# Side-chain swaps in a minibinder against Aspergillus N-acetylglucosaminylphosphatidylinositol deacetylase

The binder covers a patch of helices and loops on N-acetylglucosaminylphosphatidylinositol deacetylase from Aspergillus. This surface mixes aromatic rings, methionine and proline with polar side chains and exposed backbone.

Target sequence: MKTYGLWSTLAALGSFTLSSAKTINFVAHEDDDLLFLSPDLIRDILSGEPIRTVFLTAGDAGLGSDYWNAREEGSRAAYARMAVASNNWDEDVIFVGDKSITLYTLQDDDDISLAFMHLPDGNMDGTGFGPDQNDSLQKLWNGDIDVIRTIDGSGIEYTRDELLETIAALIDDFDPDEVKTGDYVNDFGDGDHSDHYACGYFVDNALQQADSDAGLTGYYGYPIQYMDVNLDDSDIEDKTNIFYEYADYDTATCASDDACSSRPESAWLLREYEV

Starting binder sequence: MKKVAFPEEIEGYLNNFKDSDDEVVKAFYEKLWNNPDEITVEEVIEALKEAGIGPETIQIMFMNPGGEESDEEKEEAFVEDLRERIKEKREEEE

Co-folded model of the target and the binder:
């Protein structure tokens, strides 16, 4: 009988069983999750625990639906790739009161889902884009506008309180162990995208309103480009390959080592930092 | 934050300048190689644009990351990283 070997095996199993959690992510734009919440995202997918990512904006940059629909296709392709599954999804709707939110569930793994709220991209500085009536999450958070509207033609509007209540309901209904989001600690204008901060603020506040004991993790966005490289080669390779799967659908970014080498994405792919 | 802007990624930007077919970028790289201390922030920004890097991407590159540093200080740090790397490359070629 090998008592010491069994003890070591039990310790390894105990460590393994403590590493998994049911996670809901809230990010502002398509790719924020792949660039700034990864490789934690990849590990969460591979753990086999249920995971949902909620995108607050369409990431449209004031462009038409062909552009942001393609970005959503990229997100679906990237998540199917992470799950090692066919890129086939069931489309459904989440209802929170009179708000309807587009939901995709992976056909080969119904523990993986993506929700798209289709709010307007707020621009870097929160000033919004003309085609979207210059609305932004920052303006809603600050009280500069009373409502923010979807850009998908559905006619859905959110007051600040209704957006908080909706996010809280999404958290309660999913019943996660962990909530992950953007930078809820630092201030607008501190070097990240306005929507990254606003998403974090809404999620932090909504979680406090939710009937949930979930942990909250926030992630730095763009500022990681000035921090030390902290990913190893294996994590960089996995994160990069998944990002390139997405990036083939997004004409505004880079989808290869060569194309990215003179862009800030090359810096972001090497790094992941919690706030 | 570290005092350098993009310590591990500066090489990609240098290669993009070096390999460019654009005459403005070629002249910029020649000046950077021969007289790195004479390179200005304005010249670097122009070279980035002429090398095909869009204005939104340039803005992202130099946004202040929540510190006491200004965007201008980040731009100057990037220029200094280019200078330092070029001086190292010149020493290697001896």
């Amino acid at each position: 009988m090998k008592t010491y070997g069994l003890w070591s095996t039990l310790a390894a199993l105990g460590s393994f069983t403590l590493s998994s959690a049911k996670t809901i992510n809230f990010v502002a734009h398509e790719d924020d999750d792949l660039l700034f919440l990864s490789p934690d995202l990849i590990r969460d997918i591979l753990s086999g625990e249920p995971i949902r990512t909620v995108f607050l904006t369409a990431g449209d940059a004031g462009l038409g639906s062909d552009y942001w629909n393609a970005r959503e296709e990229g997100s679906r392709a990237a998540y199917a790739r992470m799950a090692v599954a066919s890129n086939n999804w069931d489309e459904d709707v989440i209802f929170v009161g009179d708000k309807s939110i587009t939901l995709y569930t992976l056909q080969d793994d119904d523990d993986i889902s993506l929700a798209f709220m289709h709010l307007p991209d707020g621009n870097m500085d929160g000033t919004g884009f003309g085609p979207d009536q210059n609305d932004s999450l920052q303006k809603l958070w600050n009280g500069d506008i009373d409502v923010i509207r979807t850009i998908d033609g559905s006619g859905i509007e959110y007051t600040r309180d209704e957006l908080l209540e909706t996010i809280a309901a999404l958290i309660d209904d999913f019943d996660p162990d962990e909530v992950k989001t953007g930078d809820y600690v630092n201030d607008f204008g501190d070097g990240d995208h306005s929507d990254h901060y606003a998403c974090g603020y809404f999620v932090d506040n909504a979680l406090q309103q939710a009937d949930s004991d979930a942990g909250l993790t926030g992630y730095y966005g763009y500022p990681i480009q000035y921090m030390d490289v902290n990913l190893d080669d294996s994590d960089i390779e996995d994160k990069t390959n998944i990002f390139y799967e997405y990036a083939d659908y997004d004409t505004a970014t880079c989808a290869s080592d060569d194309a990215c080498s003179s862009r800030p994405e090359s810096a972001w792919l090497l790094r992941e930092y919690e706030v | 934050m570290k005092k350098v802007a993009f310590p591990e990624e500066i090489e990609g930007y240098l290669n993009n300048f070096k390999d460019s077919d654009d005459e403005v970028v070629k002249a910029f790289y020649e000046k950077l190689w021969n007289n790195p201390d004479e390179i200005t922030v304005e010249e670097v920004i122009e070279a980035l644009k002429e090398a095909g890097i869009g204005p939104e991407t340039i803005q992202i590159m130099f946004m202040n990351p929540g510190g006491e540093e200004s965007d201008e200080e980040k731009e100057e740090a990037f220029v200094e990283d280019l200078r330092e790397r070029i001086k190292e490359k010149r020493e290697e070629e001896e």

The binder has 94 residues, so every higher residue number below belongs to the target. At the start, binder helix 1 lies against target S262, R263, A267 and L270, and its E9 forms a salt bridge with R271. From helix 4, I60 rests against target M124, Y222 and W268, while T57 and M61 meet P264. The following loop makes backbone hydrogen bonds to target D190 and G191, and K74 in helix 5 leans on Y226.

All structures and binding effects described here are computed predictions, not measurements. Each variant is made from, and compared with, the best design so far, called the baseline.

1. G12L is predicted to impair binding severely. G12, in binder helix 1, only grazes target S261 and S262, and with leucine there the complex cannot be modelled reliably. Glycine has no side chain, so the likely reason is that the helix passes too close to the target to admit a bulky one. The starting design remains the baseline.

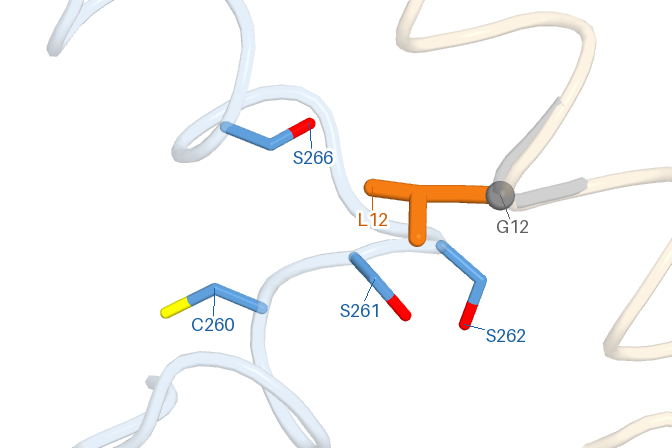
G12L laid onto the earlier design's pose, with the old residue in gray, the new side chain in orange and target C260, S261, S262 and S266 in blue. In every panel, a dashed line is a polar contact in that particular model; the text follows the consensus of the predictions, so the two can differ.

2. N16M is predicted to improve binding and becomes the baseline. Asparagine in helix 1 both touches and hydrogen-bonds to target S262, whereas methionine keeps only the packing. Elsewhere, binder A5 gains contact with Y226, I60 reaches P264, and M63 forms a backbone hydrogen bond to Y226. A better fit across the interface may outweigh the lost bond, since exposed hydrogen bonds compete with water and are often worth little.

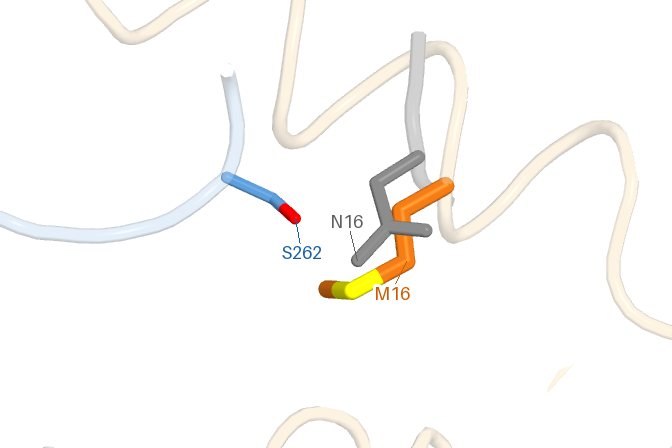
N16M beside target S262.

3. Q59M is predicted to be neutral. Glutamine and methionine have similar reach, and both lie against target M124 from helix 4. Binder E9 picks up S266 and L270 while A5 leaves Y226, with no evident net benefit. The baseline keeps Q59.

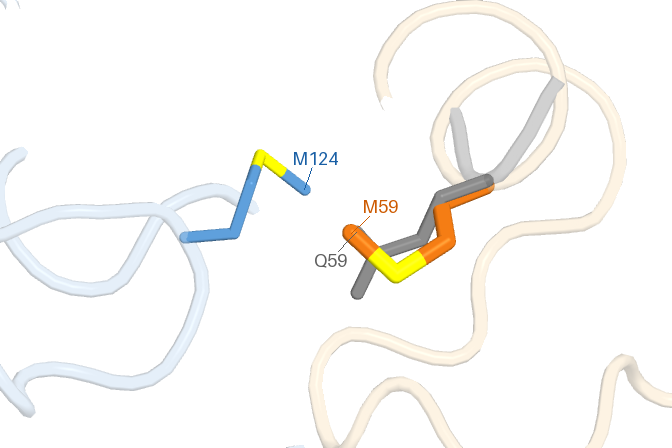
Q59M beside target M124.

4. With N64R, predicted affinity stays about level. In this baseline, N64 in the loop after helix 4 only brushes target D190 and G191. The longer arginine reaches Y226, while binder M63 gains D192 and Y222 and E9 gains S266. However, the backbone hydrogen bonds from M63 to Y226 and from G66 to D190 disappear, as does the A5 contact with Y226. Gains and losses may cancel, and the swap is dropped.

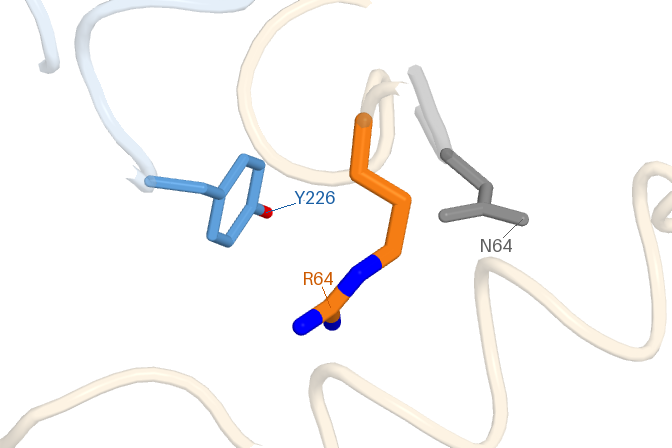
N64R with target Y226.

5. N64P outperforms the baseline in silico and is carried forward. Like asparagine, proline makes only glancing contact with target D190 and G191, and binder A5 loses Y226, so the contacts do not explain the gain. Proline restricts backbone motion and may hold the loop in a shape that suits the target.

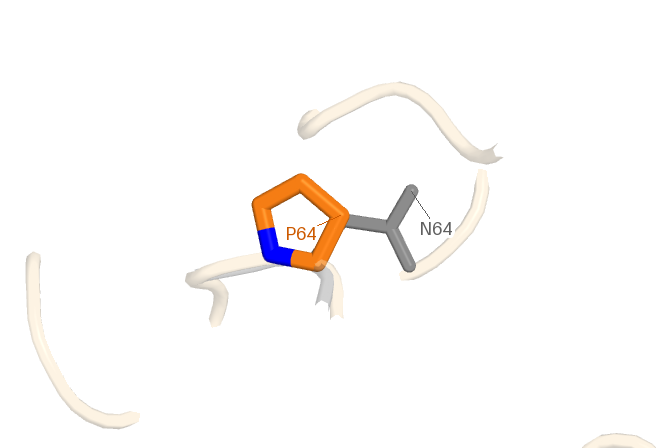
N64P, with no target residue near enough to be drawn.

6. V4I leaves predicted binding essentially unchanged. Valine, in the binder's N-terminal loop, hardly reaches target Y226, while isoleucine, one carbon larger, settles against it. An added contact need not be a useful one, and V4 stays.

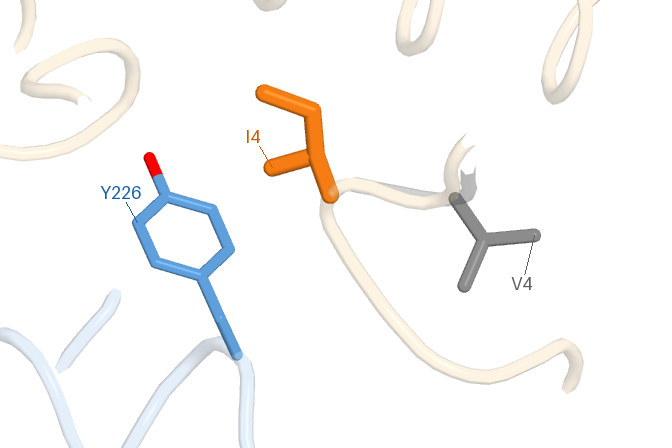
V4I near target Y226, with the old binder laid onto the new pose.

7. E56D is predicted to be strongly deleterious and is discarded. E56 in helix 4 lies against target M124, and the aspartate variant has no dependable placement on the target. The charge is the same, which points to side-chain length or backbone preference: aspartate offers less carbon to lay against methionine and is also less favorable in a helix.

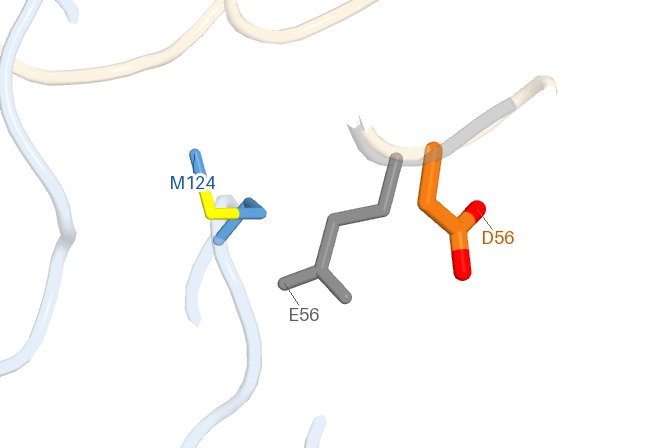
E56D laid onto the earlier design's pose, with target M124.

8. P64Q makes predicted affinity fall sharply, so proline stays. Where proline skims target D190 and G191, glutamine skims G191 and Y226. Binder G66 loses its backbone hydrogen bond to D190, and K74 comes away from Y226. A looser loop is a plausible cause. The lost bond is unlikely to be the whole explanation, because N64R also loses it and is neutral against its own baseline.

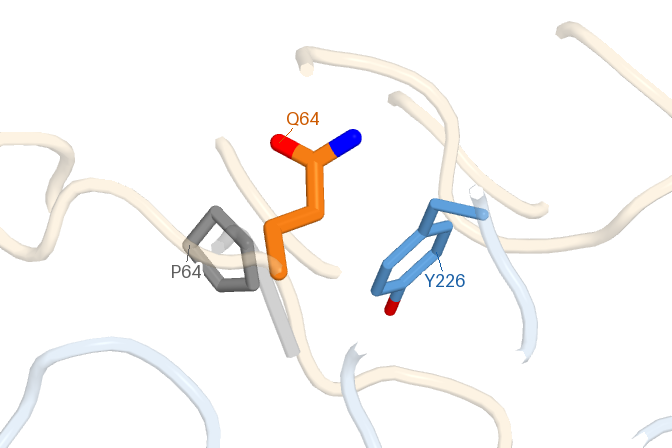
P64Q with target Y226.

9. M61L underperforms in silico and is not kept. Both residues make the same backbone hydrogen bond from helix 4 to target Y226, so the contacts offer no explanation. Branched leucine may fit this space less well than slender, flexible methionine.

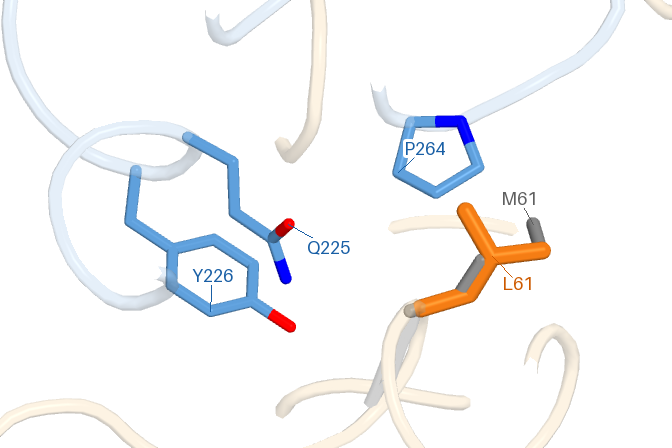
M61L among target Q225, Y226 and P264.

10. F62Y is far inferior by the score. F62 in helix 4 has only marginal contact with target Y226, yet adding a hydroxyl leaves the binding arrangement uncertain. The ring may occupy a tight space, perhaps within the binder itself, with no room for an extra polar group. Phenylalanine is retained.

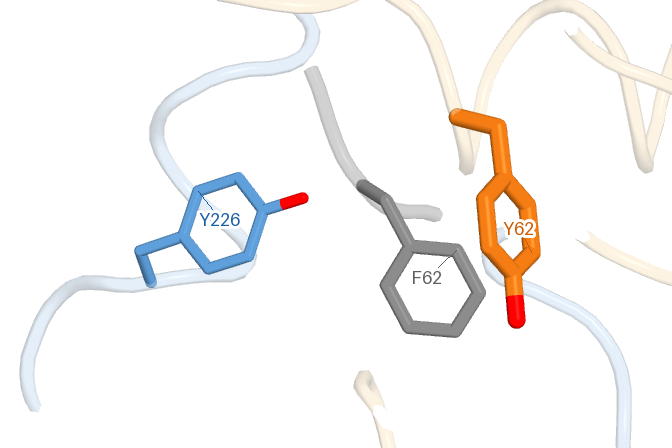
F62Y near target Y226.

11. Q59M, made on the present baseline, is predicted to be beneficial and is adopted. Both side chains again lie against target M124, where methionine offers a more hydrophobic partner. The only sequence difference from variant 3 is N64P, so a stiffer loop may let that pairing pay off, although the contacts show no change to confirm it. A swap's predicted effect can depend on its background.

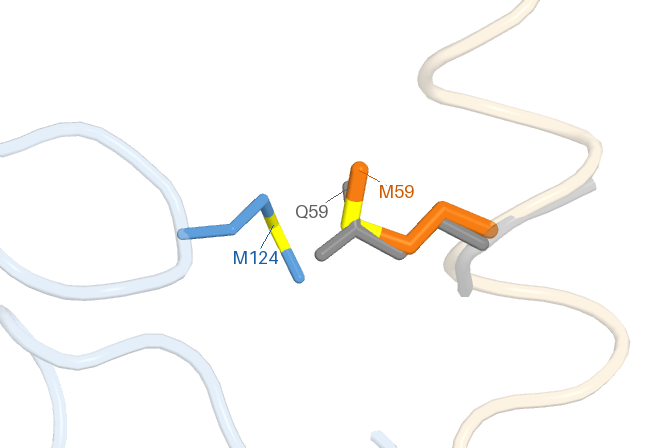
Q59M next to target M124.

12. M61I is predicted to impair binding, and the baseline stands. Isoleucine preserves methionine's backbone hydrogen bond to target Y226 and its contact with P264. The losses lie elsewhere, as binder E8 leaves V229 and K74 leaves Y226. Branching close to the backbone may shift helix 4 enough to disturb more distant contacts.

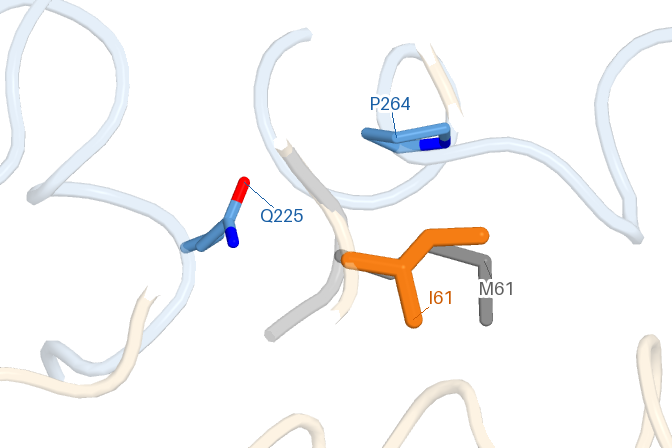
M61I with target Q225 and P264.

13. M61F underperforms by a wide margin in silico and is set aside. Methionine sits against target P264 and makes its backbone bond to Y226, whereas phenylalanine yields no trustworthy model of the complex. Together with the leucine and isoleucine results, this suggests that the site needs a narrow, flexible shape, and that hydrophobicity is not enough.

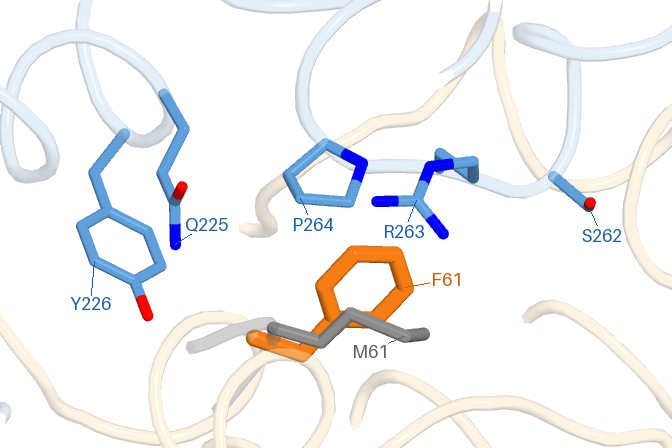
M61F among target Q225, Y226, S262, R263 and P264.

14. With E9V, predicted affinity falls steeply. Glutamate in helix 1 rests on target S266 and A267, while the shorter valine only grazes these residues, S261 and R263. Binder Y13 gains a hydrogen bond to the S262 backbone but loses R263, E8 loses V229, and M61 loses P264. Valine probably lacks the reach to seat the helix, and it also removes a negative charge near target R271. E9 is kept.

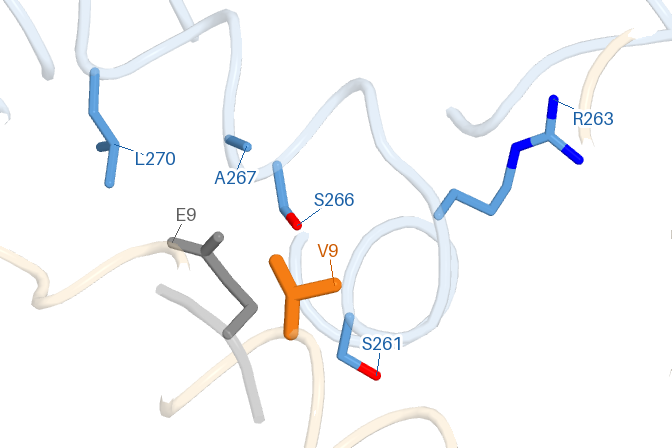
E9V with target S261, R263, S266, A267 and L270.

15. F62W is predicted to be highly deleterious, so F62 stays. Phenylalanine scarcely meets target Y226, and the tryptophan variant cannot be placed with confidence. Both larger rings tried here fare badly, which fits the idea of a size limit at this position.

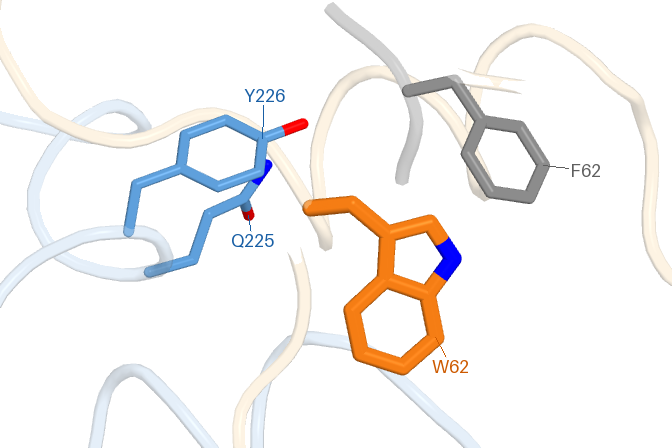
F62W laid onto the earlier design's pose, with target Q225 and Y226.

16. D71E is superior by the score and becomes the baseline. Neither residue makes lasting contact with the target from this site in helix 5, so the interface does not account for the gain. Glutamate favors helices more than aspartate does, and it may steady the helix that presents K74 to target Y226.

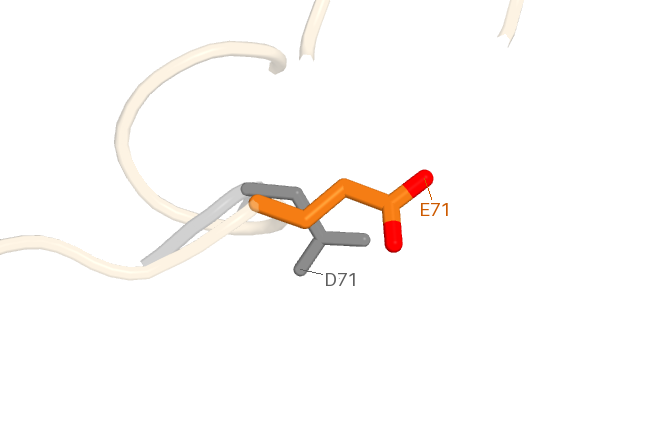
D71E, with no target residue close enough to be shown.

The best design overall carries N16M, Q59M, N64P and D71E. It is predicted to bind far better than the starting design, and its interface is modelled with confidence.

Final binder sequence: MKKVAFPEEIEGYLNMFKDSDDEVVKAFYEKLWNNPDEITVEEVIEALKEAGIGPETIMIMFMPPGGEESEEEKEEAFVEDLRERIKEKREEEE

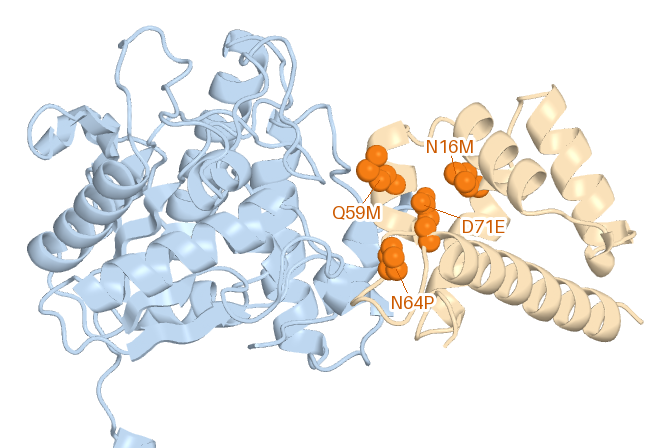
The whole final complex, with the target in pale blue, the binder in pale orange and the side chains that differ from the start as orange spheres.

The predictions favor a largely hydrophobic face on binder helix 4. I60, which is never swapped, sits against target M124, Y222, P264 and W268 and makes a backbone hydrogen bond to Q225. Around target M124, long side chains are preferred: glutamate over aspartate at 56, and methionine at 59 once P64 is present. Position 61, which shares target P264 with T57 and I60, favors methionine over branched or aromatic replacements, and position 62 favors phenylalanine over larger rings.

In the following loop, the predictions favor proline at 64, with M63 and P65 lying against the target and G66 hydrogen-bonded to the D190 backbone. Helix 1 does best with glycine at 12, methionine at 16 against target S262, and glutamate at 9, which pairs with R271 in the final model. Away from the target, helix 5 favors glutamate at 71. The changes to avoid, by these predictions, are added bulk at 12 or 62, shorter side chains at 9 or 56, branching or a ring at 61, and glutamine in place of proline at 64.